The target is an MGMT family protein from Candidatus Saccharibacteria, and the sequence used may be one domain of it: MVNNGNLQQAVYKLMSILPAEKVTTYGDLAVMAGSPGAARIVGGIAHSGPEELPWHRLVNVQGGLAIGYPGGQDAQRQLLAHDGIDCDNQYRVCDFATRRWRPKL

The binder is a nanobody, numbered here sequentially along the chain, and it started as: QVQLQESGGGLVQPGGSLRLSCAASGSSVSSSLVGWYRQAPGKQREPVAISKPKVYTSYAEPVKGRFTISRDNAQNKVYLQMNSLKPEDTAVYYCWLYDRSLRKSSWGQGTQVTVSS

The two are predicted to dock like this:
Amino acid sequence: MVNNGNLQQAVYKLMSILPAEKVTTYGDLAVMAGSPGAARIVGGIAHSGPEELPWHRLVNVQGGLAIGYPGGQDAQRQLLAHDGIDCDNQYRVCDFATRRWRPKL
Amino acid sequence: QVQLQESGGGLVQPGGSLRLSCAASGSSVSSSLVGWYRQAPGKQREPVAISKPKVYTSYAEPVKGRFTISRDNAQNKVYLQMNSLKPEDTAVYYCWLYDRSLRKSSWGQGTQVTVSS
């Protein structure tokens, strides 16, 4: 089991290699970091994470944007649009299945 | 207490330019997320420009290439340079700052920009 320090390090690494025009989820990061079921802890890691990592591309399992994103969900949507990722008026990533990062592990 | 005070709004002809200024106190512009939002009559407030320190800046599609957000860390100010203004840019413009240590957004009271002949 990855502890919180190792989980944080793994999450930061994964976010640093998250491909352009892709999003990931809290649960997917938890699984890829070796801690399935740790999605809430991943949320906390993102909340305190380095600003240079693309945290705006972290979404929920339905492709939904964070209600508490700094500046609001419209801010997250604009940042995603900067990366070429469109969202609908219900604050969900369009074409989420294609946009969802599926790396080979 | 974080306080933001906008200035520089006014009436301008289509094609003209304005520079909005936002003076911040109680938080450091250099380490904060900053931005400009606008609210046109009958519409919801929307982001126009968002700047993450040392990372990148994003602009709403209708203003790309015409608007530029910038910072003056020494004076603790944020600017929005608005060029090639159009009637659809008419709105109240709000300065926004997110203090990362306080984890709080702060908003200015807004400055009116009116673009009309």
């Amino acid at each position: 089991m990855v502890n919180n320090g190792n989980l944080q390090q793994a999450v930061y690494k994964l976010m640093s290699i998250l491909p352009a025009e892709k999003v990931t989820t809290y649960g997917d990061l938890a699984v890829m970091a070796g801690s399935p079921g740790a999605a809430r802890i991943v949320g906390g890691i993102a909340h305190s994470g380095p600003e240079e990592l693309p945290w705006h591309r972290l979404v929920n399992v339905q492709g939904g944007l964070a209600i508490g994103y700094p500046g609001g969900q419209d801010a997250q949507r604009q940042l995603l649009a900067h990366d070429g990722i469109d969202c609908d008026n219900q604050y969900r990533v369009c074409d989420f299945a294609t946009r969802r990062w599926r790396p080979k592990l | 207490q974080v306080q933001l005070q906008e200035s520089g709004g006014g009436l301008v002809q289509p094609g003209g330019s304005l520079r909005l200024s936002c003076a911040a106190s109680g938080s450091s512009v250099s380490s904060s997320l900053v931005g400009w939002y606008r609210q046109a009559p009958g519409k919801q407030r929307e982001p126009v420009a968002i700047s993450k320190p040392k990372v990148y800046t994003s602009y709403a599609e209708p203003v790309k290439g015409r608007f530029t957000i910038s910072r003056d860390n020494a004076q603790n100010k944020v600017y929005l340079q608005m060029n090639s203004l159009k009637p659809e840019d008419t709105a109240v413009y709000y300065c926004w700052l997110y203090d990362r240590s306080l984890r709080k957004s702060s908003w200015g009271q807004g400055t009116q920009v009116t673009v009309s002949s």

All structures and outcomes described here were computed by a structure prediction model, and none has been confirmed by experiment.

The first variant was Ser58Tyr, in CDR2. Ser58 of the binder sat over the target helix carrying Gln78 and His82. Its backbone and its side chain each hydrogen-bonded to Gln78, and it also rested against His82. Predicted binding was far weaker with tyrosine, so the starting sequence remained the working design. The model could not settle on a way for this variant to sit on the target, which leaves no new contacts to read. A likely reason is size: serine is small, and a bulky ring probably did not fit where it had been.

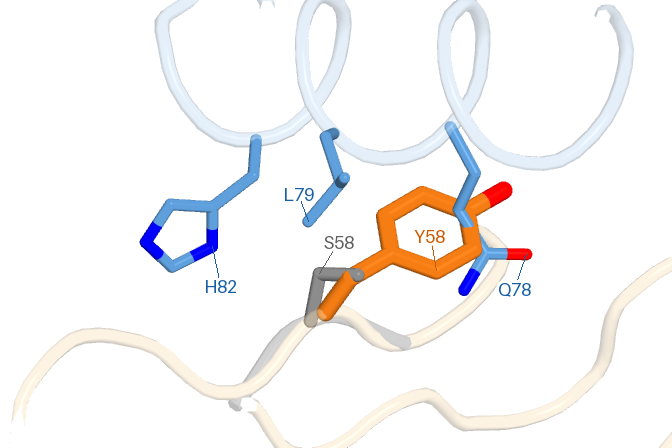
Close-up of Ser58Tyr laid onto the earlier design's pose, with the old side chain in gray, the new one in orange and target residues Gln78, Leu79 and His82 in blue. These views use one predicted model apiece and draw its polar contacts as dashes; the text counts only contacts that most of the models share.

The next variant, Tyr56Arg, was also in CDR2. The binder's Tyr56 hydrogen-bonded to His56 of the target and lay against His56, Leu79 and His82, joining a loop to the neighboring helix. The arginine variant was predicted to bind far worse, and the working design did not change. Again the model gave no dependable placement. Arginine is long and polar but has no aromatic ring, so it probably could not replace tyrosine's broad contact with this mixed surface.

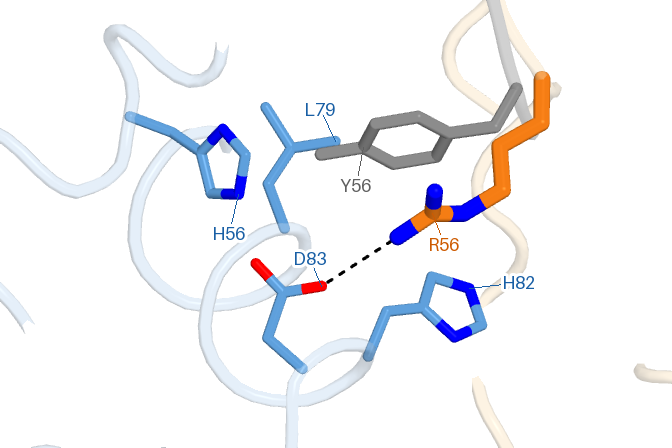
Close-up of Tyr56Arg, with target residues His56, Leu79, His82 and Asp83.

Tyr98His changed a CDR3 residue. Tyr98 of the binder rested on Pro70, in a target loop, and made no other listed contact. Predicted binding was about the same, and the working design was kept. His98 still lay against Pro70. Both side chains are flat and aromatic, which may be all that this contact with proline required.

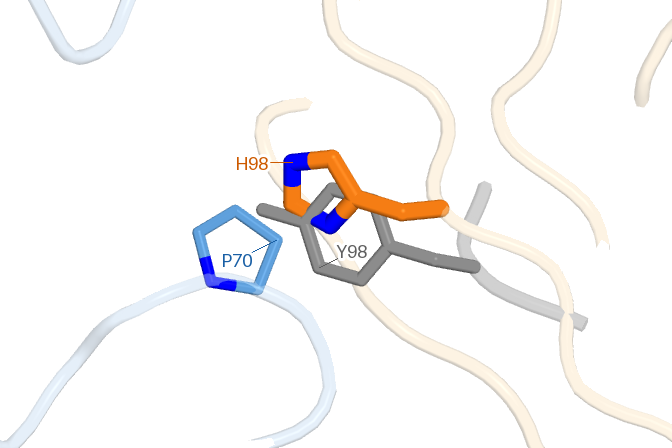
Close-up of Tyr98His, with target residue Pro70.

The same position was then changed to phenylalanine, Tyr98Phe, which removes tyrosine's hydroxyl and keeps its ring. The starting contact was again the one with the target's Pro70. The swap made no real difference to predicted binding, and the working design stood. Phe98 covered Pro70 as tyrosine had. The hydroxyl therefore seemed to contribute little, in keeping with its lack of any listed hydrogen bond.

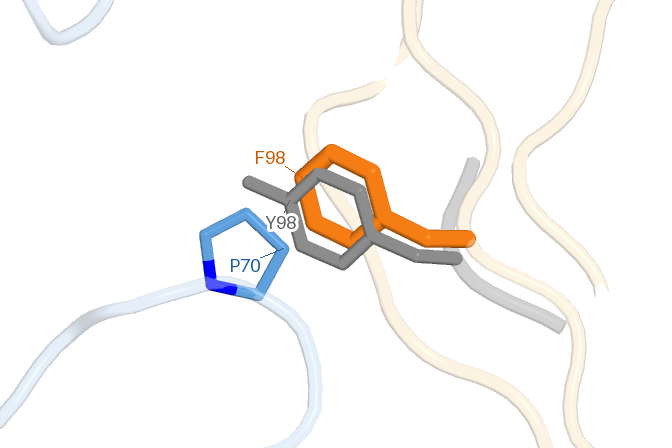
Close-up of Tyr98Phe, with target residue Pro70.

Lys54Arg exchanged one positively charged CDR2 side chain for another. Lys54 had no steady contact with the target, although the acidic loop residues Glu51 and Glu52 were within reach of a longer side chain. The variant was predicted to bind about as well as before, so it was not carried forward. Arg54 did form salt bridges with both glutamates. Since lysine already brought a positive charge to this area, the new pairing may have added little.

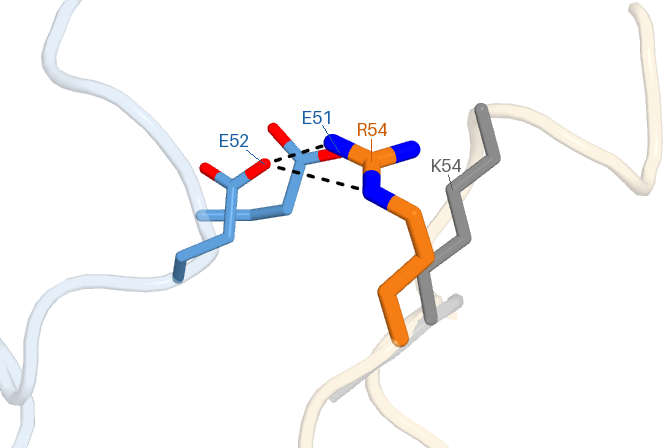
Close-up of Lys54Arg, with target residues Glu51 and Glu52.

Tyr56Arg + Thr57Ile put arginine back at position 56, now with a change beside it. In the working design Tyr56 held His56, Leu79 and His82 of the target, while Thr57 only brushed His82. The pair was predicted to bind worse, and the working design was retained. Arg56 kept only a contact with His82, and Ile57 had none that lasted. Elsewhere in the binder, Leu33 moved against Pro70, but Ser58 lost its contact with His82 and Ala60 lost its backbone hydrogen bond to Gln78. The loss of tyrosine's ring and hydrogen bond probably hurt here too. The contacts do not explain why this pair fell less far than Tyr56Arg alone.

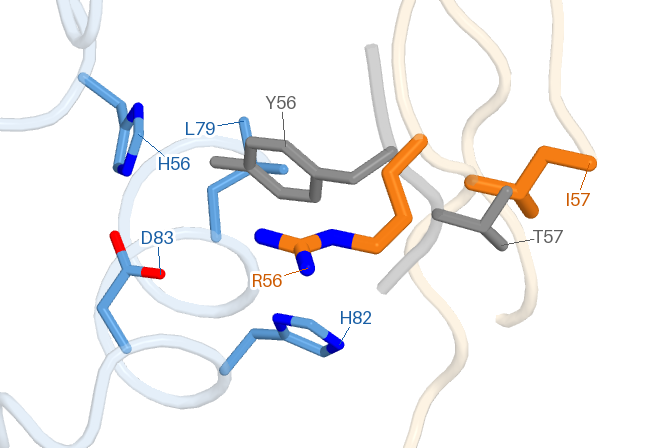
Close-up of Tyr56Arg + Thr57Ile, with target residues His56, Leu79, His82 and Asp83.

Trp96Val + Arg100Lys changed two CDR3 residues. Trp96 covered Pro70 and Gly71 in one target loop, and Arg100 formed a salt bridge with Glu51 in another. Predicted binding was far weaker, and the working design stayed in place. The model found no reliable pose. Lysine keeps arginine's positive charge, whereas valine is much smaller than tryptophan and has no ring, so lost coverage at Pro70 is a plausible cause. The two swaps were not tested apart, however, and the blame cannot be assigned.

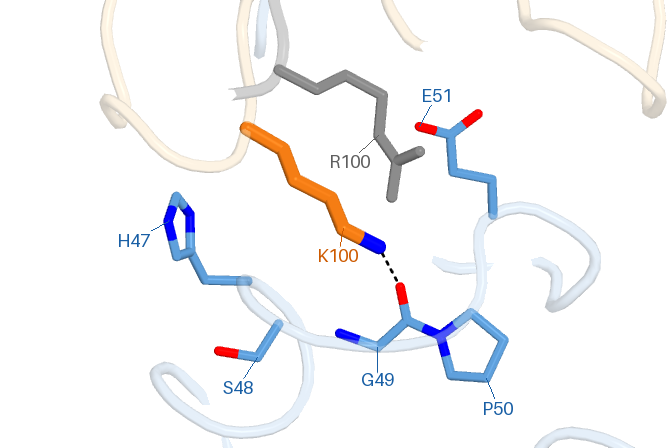
Close-up of the Arg100Lys swap, with target residues His47, Ser48, Gly49, Pro50 and Glu51.

Ser58Lys + Arg103Asp joined a CDR2 swap to one in CDR3. Ser58 made its two hydrogen bonds to the target's Gln78 and touched His82. Arg103 lay against His47 and hydrogen-bonded to Ser48, near the start of a different helix. The pair was predicted to bind far worse, and the working design was unchanged. No trustworthy placement emerged. Lysine is much larger than serine, and aspartate reverses arginine's charge; either could have done harm, and this variant cannot separate them.

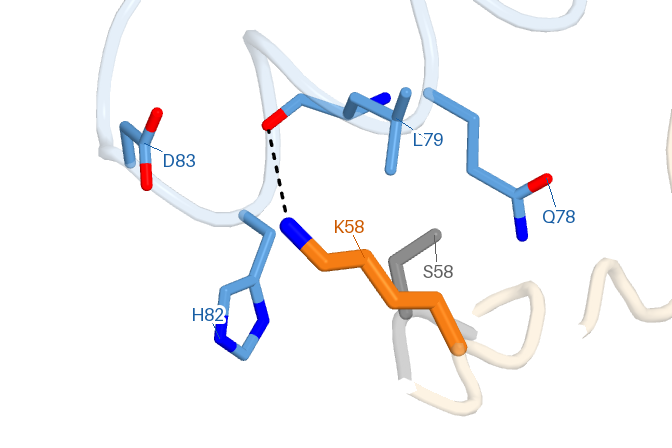
Close-up of the Ser58Lys swap, with target residues Gln78, Leu79, His82 and Asp83.

Leu33Asp was the first swap in CDR1. Leu33 of the binder made only marginal contact with Pro70, close to the target's Glu51. Predicted binding held about level, and leucine stayed in the working design. Asp33 ended up near Glu51, negative beside negative, and the binder's Pro53 lost its contact with that same glutamate. Those changes would be expected to count against the variant, so the contacts do not explain why it came out even.

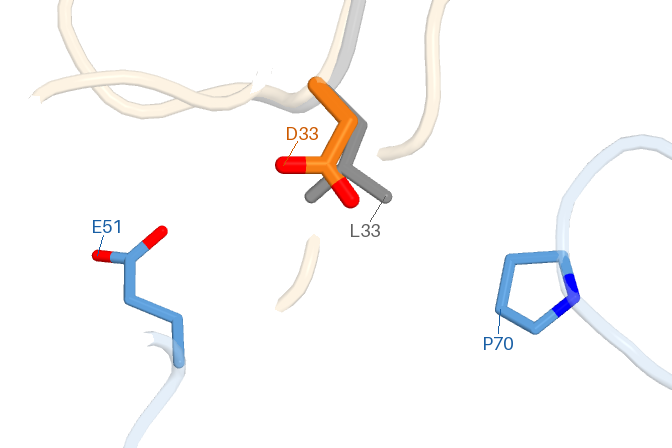
Close-up of Leu33Asp, with target residues Glu51 and Pro70.

Lys52Arg was another exchange of like charges in CDR2. The side chain of Lys52 hydrogen-bonded to the backbone of the target's Glu51. The variant was predicted to bind about equally well, and the working design kept its lysine. Arg52 preserved that hydrogen bond and reached Leu79 as well, while the binder's Tyr56 gained a hydrogen bond to Asp83. Keeping the positive charge and the original bond may account for the even result, although the added contacts brought no clear benefit.

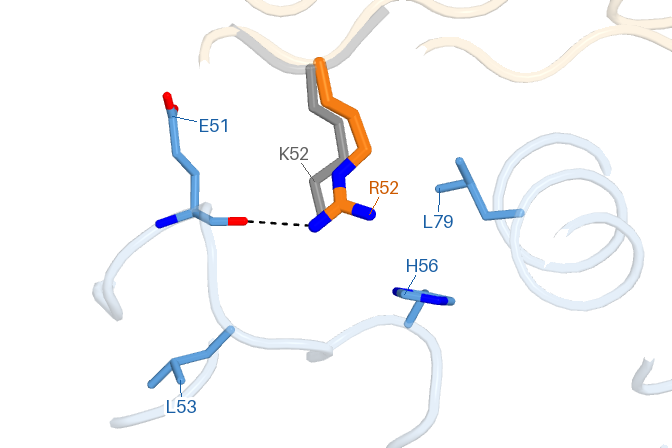
Close-up of Lys52Arg, with target residues Glu51, Leu53, His56 and Leu79.

Leu33Arg returned to the CDR1 position, where leucine had little hold on the target beyond a light touch on Pro70. With arginine there, predicted binding was stronger, and this variant became the working design. Arg33 lay against Glu51 and formed a salt bridge with it. The likely gain was a positive charge facing a negative one, from a position that had been contributing very little.

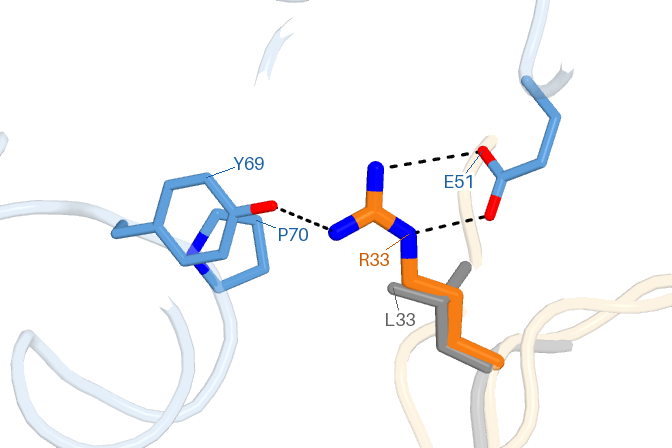
Close-up of Leu33Arg, with target residues Glu51, Tyr69 and Pro70.

Ser58Asn was made on the design now carrying Arg33. Ser58 still bonded to the target's Gln78 through both backbone and side chain, and still touched His82. The variant was predicted to bind far worse, so serine stayed. Asn58 kept both hydrogen bonds and even spread over Gln78, Leu79 and His82. The losses came elsewhere in the binder: Arg33 no longer lay against Glu51, Tyr56 lost its hydrogen bond to His56, and Arg103 lost the one to Ser48. The somewhat larger side chain may have shifted the binder enough to loosen these contacts.

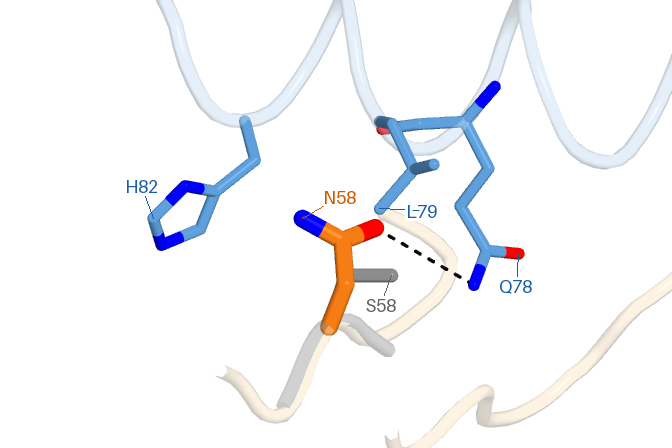
Close-up of Ser58Asn, with target residues Gln78, Leu79 and His82.

Ser58Gly tested the opposite direction at that position, removing the side chain that had bonded to Gln78 and touched His82. Predicted binding was again far weaker, and the working design held. Gly58 only grazed Gln78 and His82, with both hydrogen bonds to Gln78 gone. The binder's Lys52 came to rest on Leu79, but Tyr56 lost its bond to His56. Glycine has no side chain to offer a polar contact, which fits the loss, and its flexibility may also have played a part.

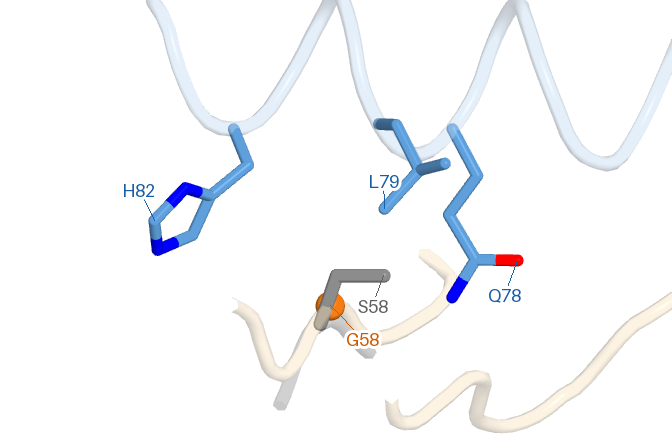
Close-up of Ser58Gly, with target residues Gln78, Leu79 and His82.

Arg100Trp + Arg103Asn replaced two positive CDR3 residues. In the working design, Arg100 had a salt bridge with Glu51 and a side-chain hydrogen bond to the backbone of Gly49, while Arg103 rested on His47 and bonded to Ser48. The pair was predicted to bind worse and was set aside. Trp100 made only faint contact with Ser48 and Gly49. Asn103 stayed on His47 and hydrogen-bonded to it. Arg33 and Val55 of the binder also lost their contacts with the acidic loop. Losing the charge pairing with Glu51 is a reasonable explanation, but the share due to each swap is unknown.

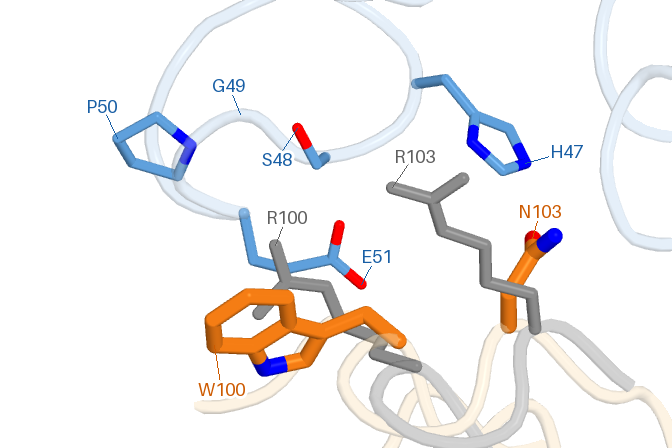
Close-up of Arg100Trp + Arg103Asn, with target residues His47, Ser48, Gly49, Pro50 and Glu51.

Arg33Ile replaced the CDR1 arginine, which was paired with the target's Glu51, with an uncharged, greasy side chain. The variant was predicted to bind far worse, and Arg33 was kept. Ile33 just skimmed Glu51. It had no charge to offer the glutamate, which probably explains part of the loss. The drop was larger than the gain seen when leucine became arginine, and the contacts do not show why.

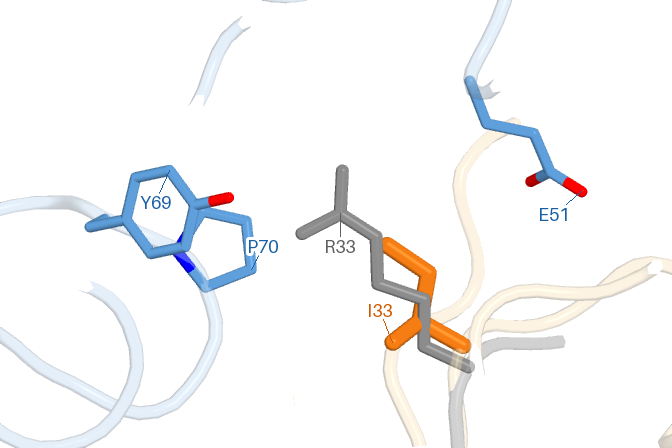
Close-up of Arg33Ile, with target residues Glu51, Tyr69 and Pro70.

Val55Phe + Ser105Asn changed one residue in CDR2 and one in CDR3. Val55 lay against Glu51 and Glu52 of the target, and Ser105 made slight contact with Gly71. Predicted binding was far stronger, and the pair was carried forward in the working design. Phe55 now covered Glu52, Pro54 and His56, while the side chain of Asn105 hydrogen-bonded to the backbone of Gly71. Tyr56 gained hydrogen bonds to Asp83 and to the backbone of Leu79. Arg33 shifted its packing from Glu51 to Pro70, and Arg103 lost its bond to Ser48. A larger aromatic surface and a new polar contact could both have helped, but no variant tested them separately.

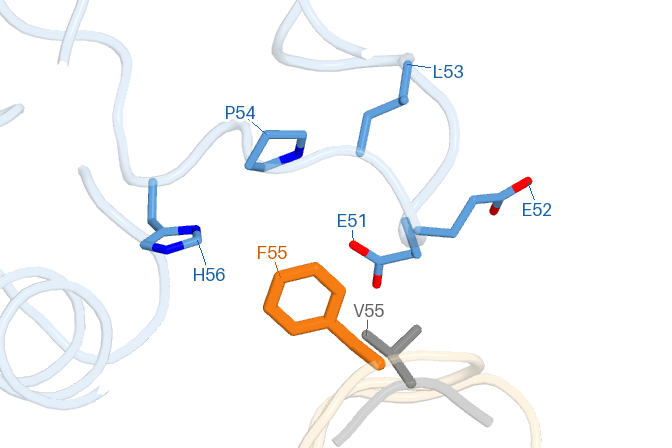
Close-up of the Val55Phe swap, with target residues Glu51, Glu52, Leu53, Pro54 and His56.

Tyr59His + Tyr98Ser followed on that design. Tyr59, in CDR2, made slight contact with the target's Gln78, and Tyr98, in CDR3, lay on Pro70. The pair was predicted to bind far worse, and both tyrosines remained. The model could not place the variant with any assurance. Serine lacks the ring that phenylalanine and histidine had kept at position 98, so lost contact with Pro70 is a fair suspicion. The change at Tyr59 may have mattered as much.

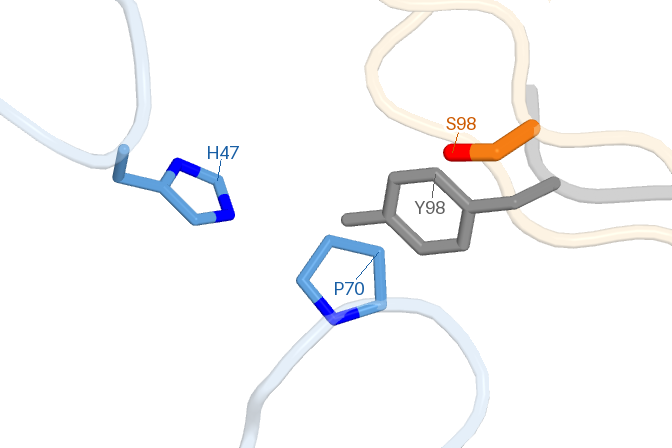
Close-up of the Tyr98Ser swap, with target residues His47 and Pro70.

Pro53Asp placed a negative charge in CDR2, where the binder's Pro53 had only light contact with Glu51. Predicted binding was far weaker, and proline was kept. Asp53 held no steady contact. Ile50 reached Gln78, Lys52 lay on Glu51, and the backbone of Thr57 hydrogen-bonded to His82, yet Phe55 lost Glu52 and Pro54, and Arg33 lost Pro70. Repulsion between the aspartate and the nearby glutamates is the likeliest reason.

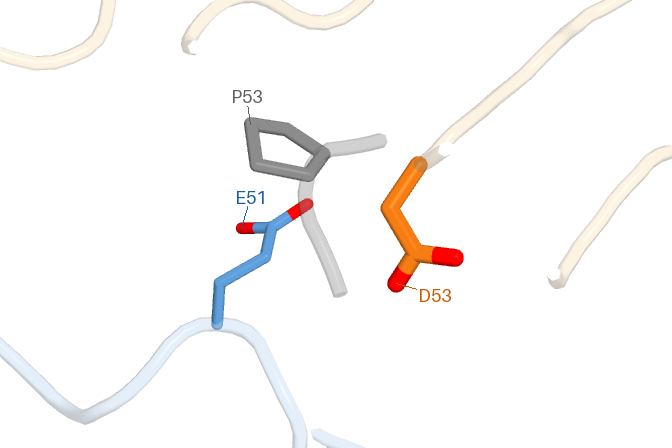
Close-up of Pro53Asp, with target residue Glu51.

The best design overall was therefore the one carrying Leu33Arg, Val55Phe and Ser105Asn, predicted to bind far better than the starting nanobody: QVQLQESGGGLVQPGGSLRLSCAASGSSVSSSRVGWYRQAPGKQREPVAISKPKFYTSYAEPVKGRFTISRDNAQNKVYLQMNSLKPEDTAVYYCWLYDRSLRKNSWGQGTQVTVSS

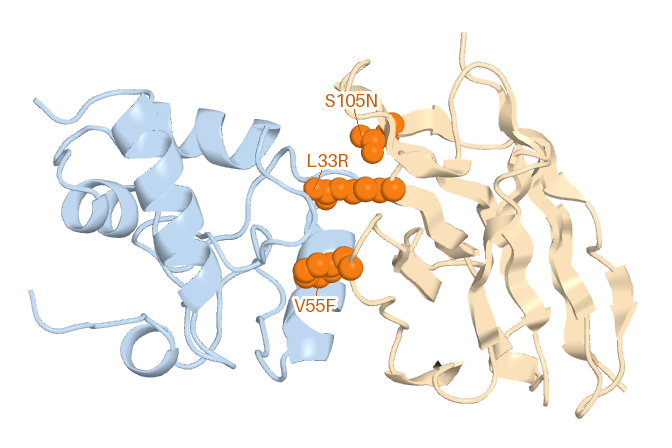
The whole final complex, with the target in pale blue, the binder in pale orange and the side chains that differ from the start shown as orange spheres.

For this target, the predictions favored a binder that meets the acidic loop at Glu51 and Glu52 with positive charge. Arginine at position 33 was the clearest case, since it was tested alone both when added and when removed. Lysine and arginine were about interchangeable at positions 52 and 54. Aspartate was heavily penalized at position 53 but neutral at position 33 in the starting design, so negative charge near this loop looked risky rather than always harmful.

Over the helix with Gln78 and His82, the predictions favored keeping Ser58. Tyrosine, asparagine and glycine each failed there alone, and lysine failed alongside another swap, so both a larger side chain and none at all were best avoided. Beside it, Tyr56 appeared to need its aromatic ring and its hydrogen bonding; arginine was worse both times it was tried.

At Pro70 and Gly71, flat aromatic side chains were favored. Position 98 accepted tyrosine, phenylalanine or histidine, while serine there, and valine for Trp96, appeared only in paired variants that did poorly. A large aromatic at position 55, facing Pro54 and His56, and asparagine at 105, reaching the backbone of Gly71, were favored as a pair, with their separate worth unresolved. Arg100 and Arg103 also seemed worth keeping for their contacts from His47 to Glu51, though they were only ever changed in company.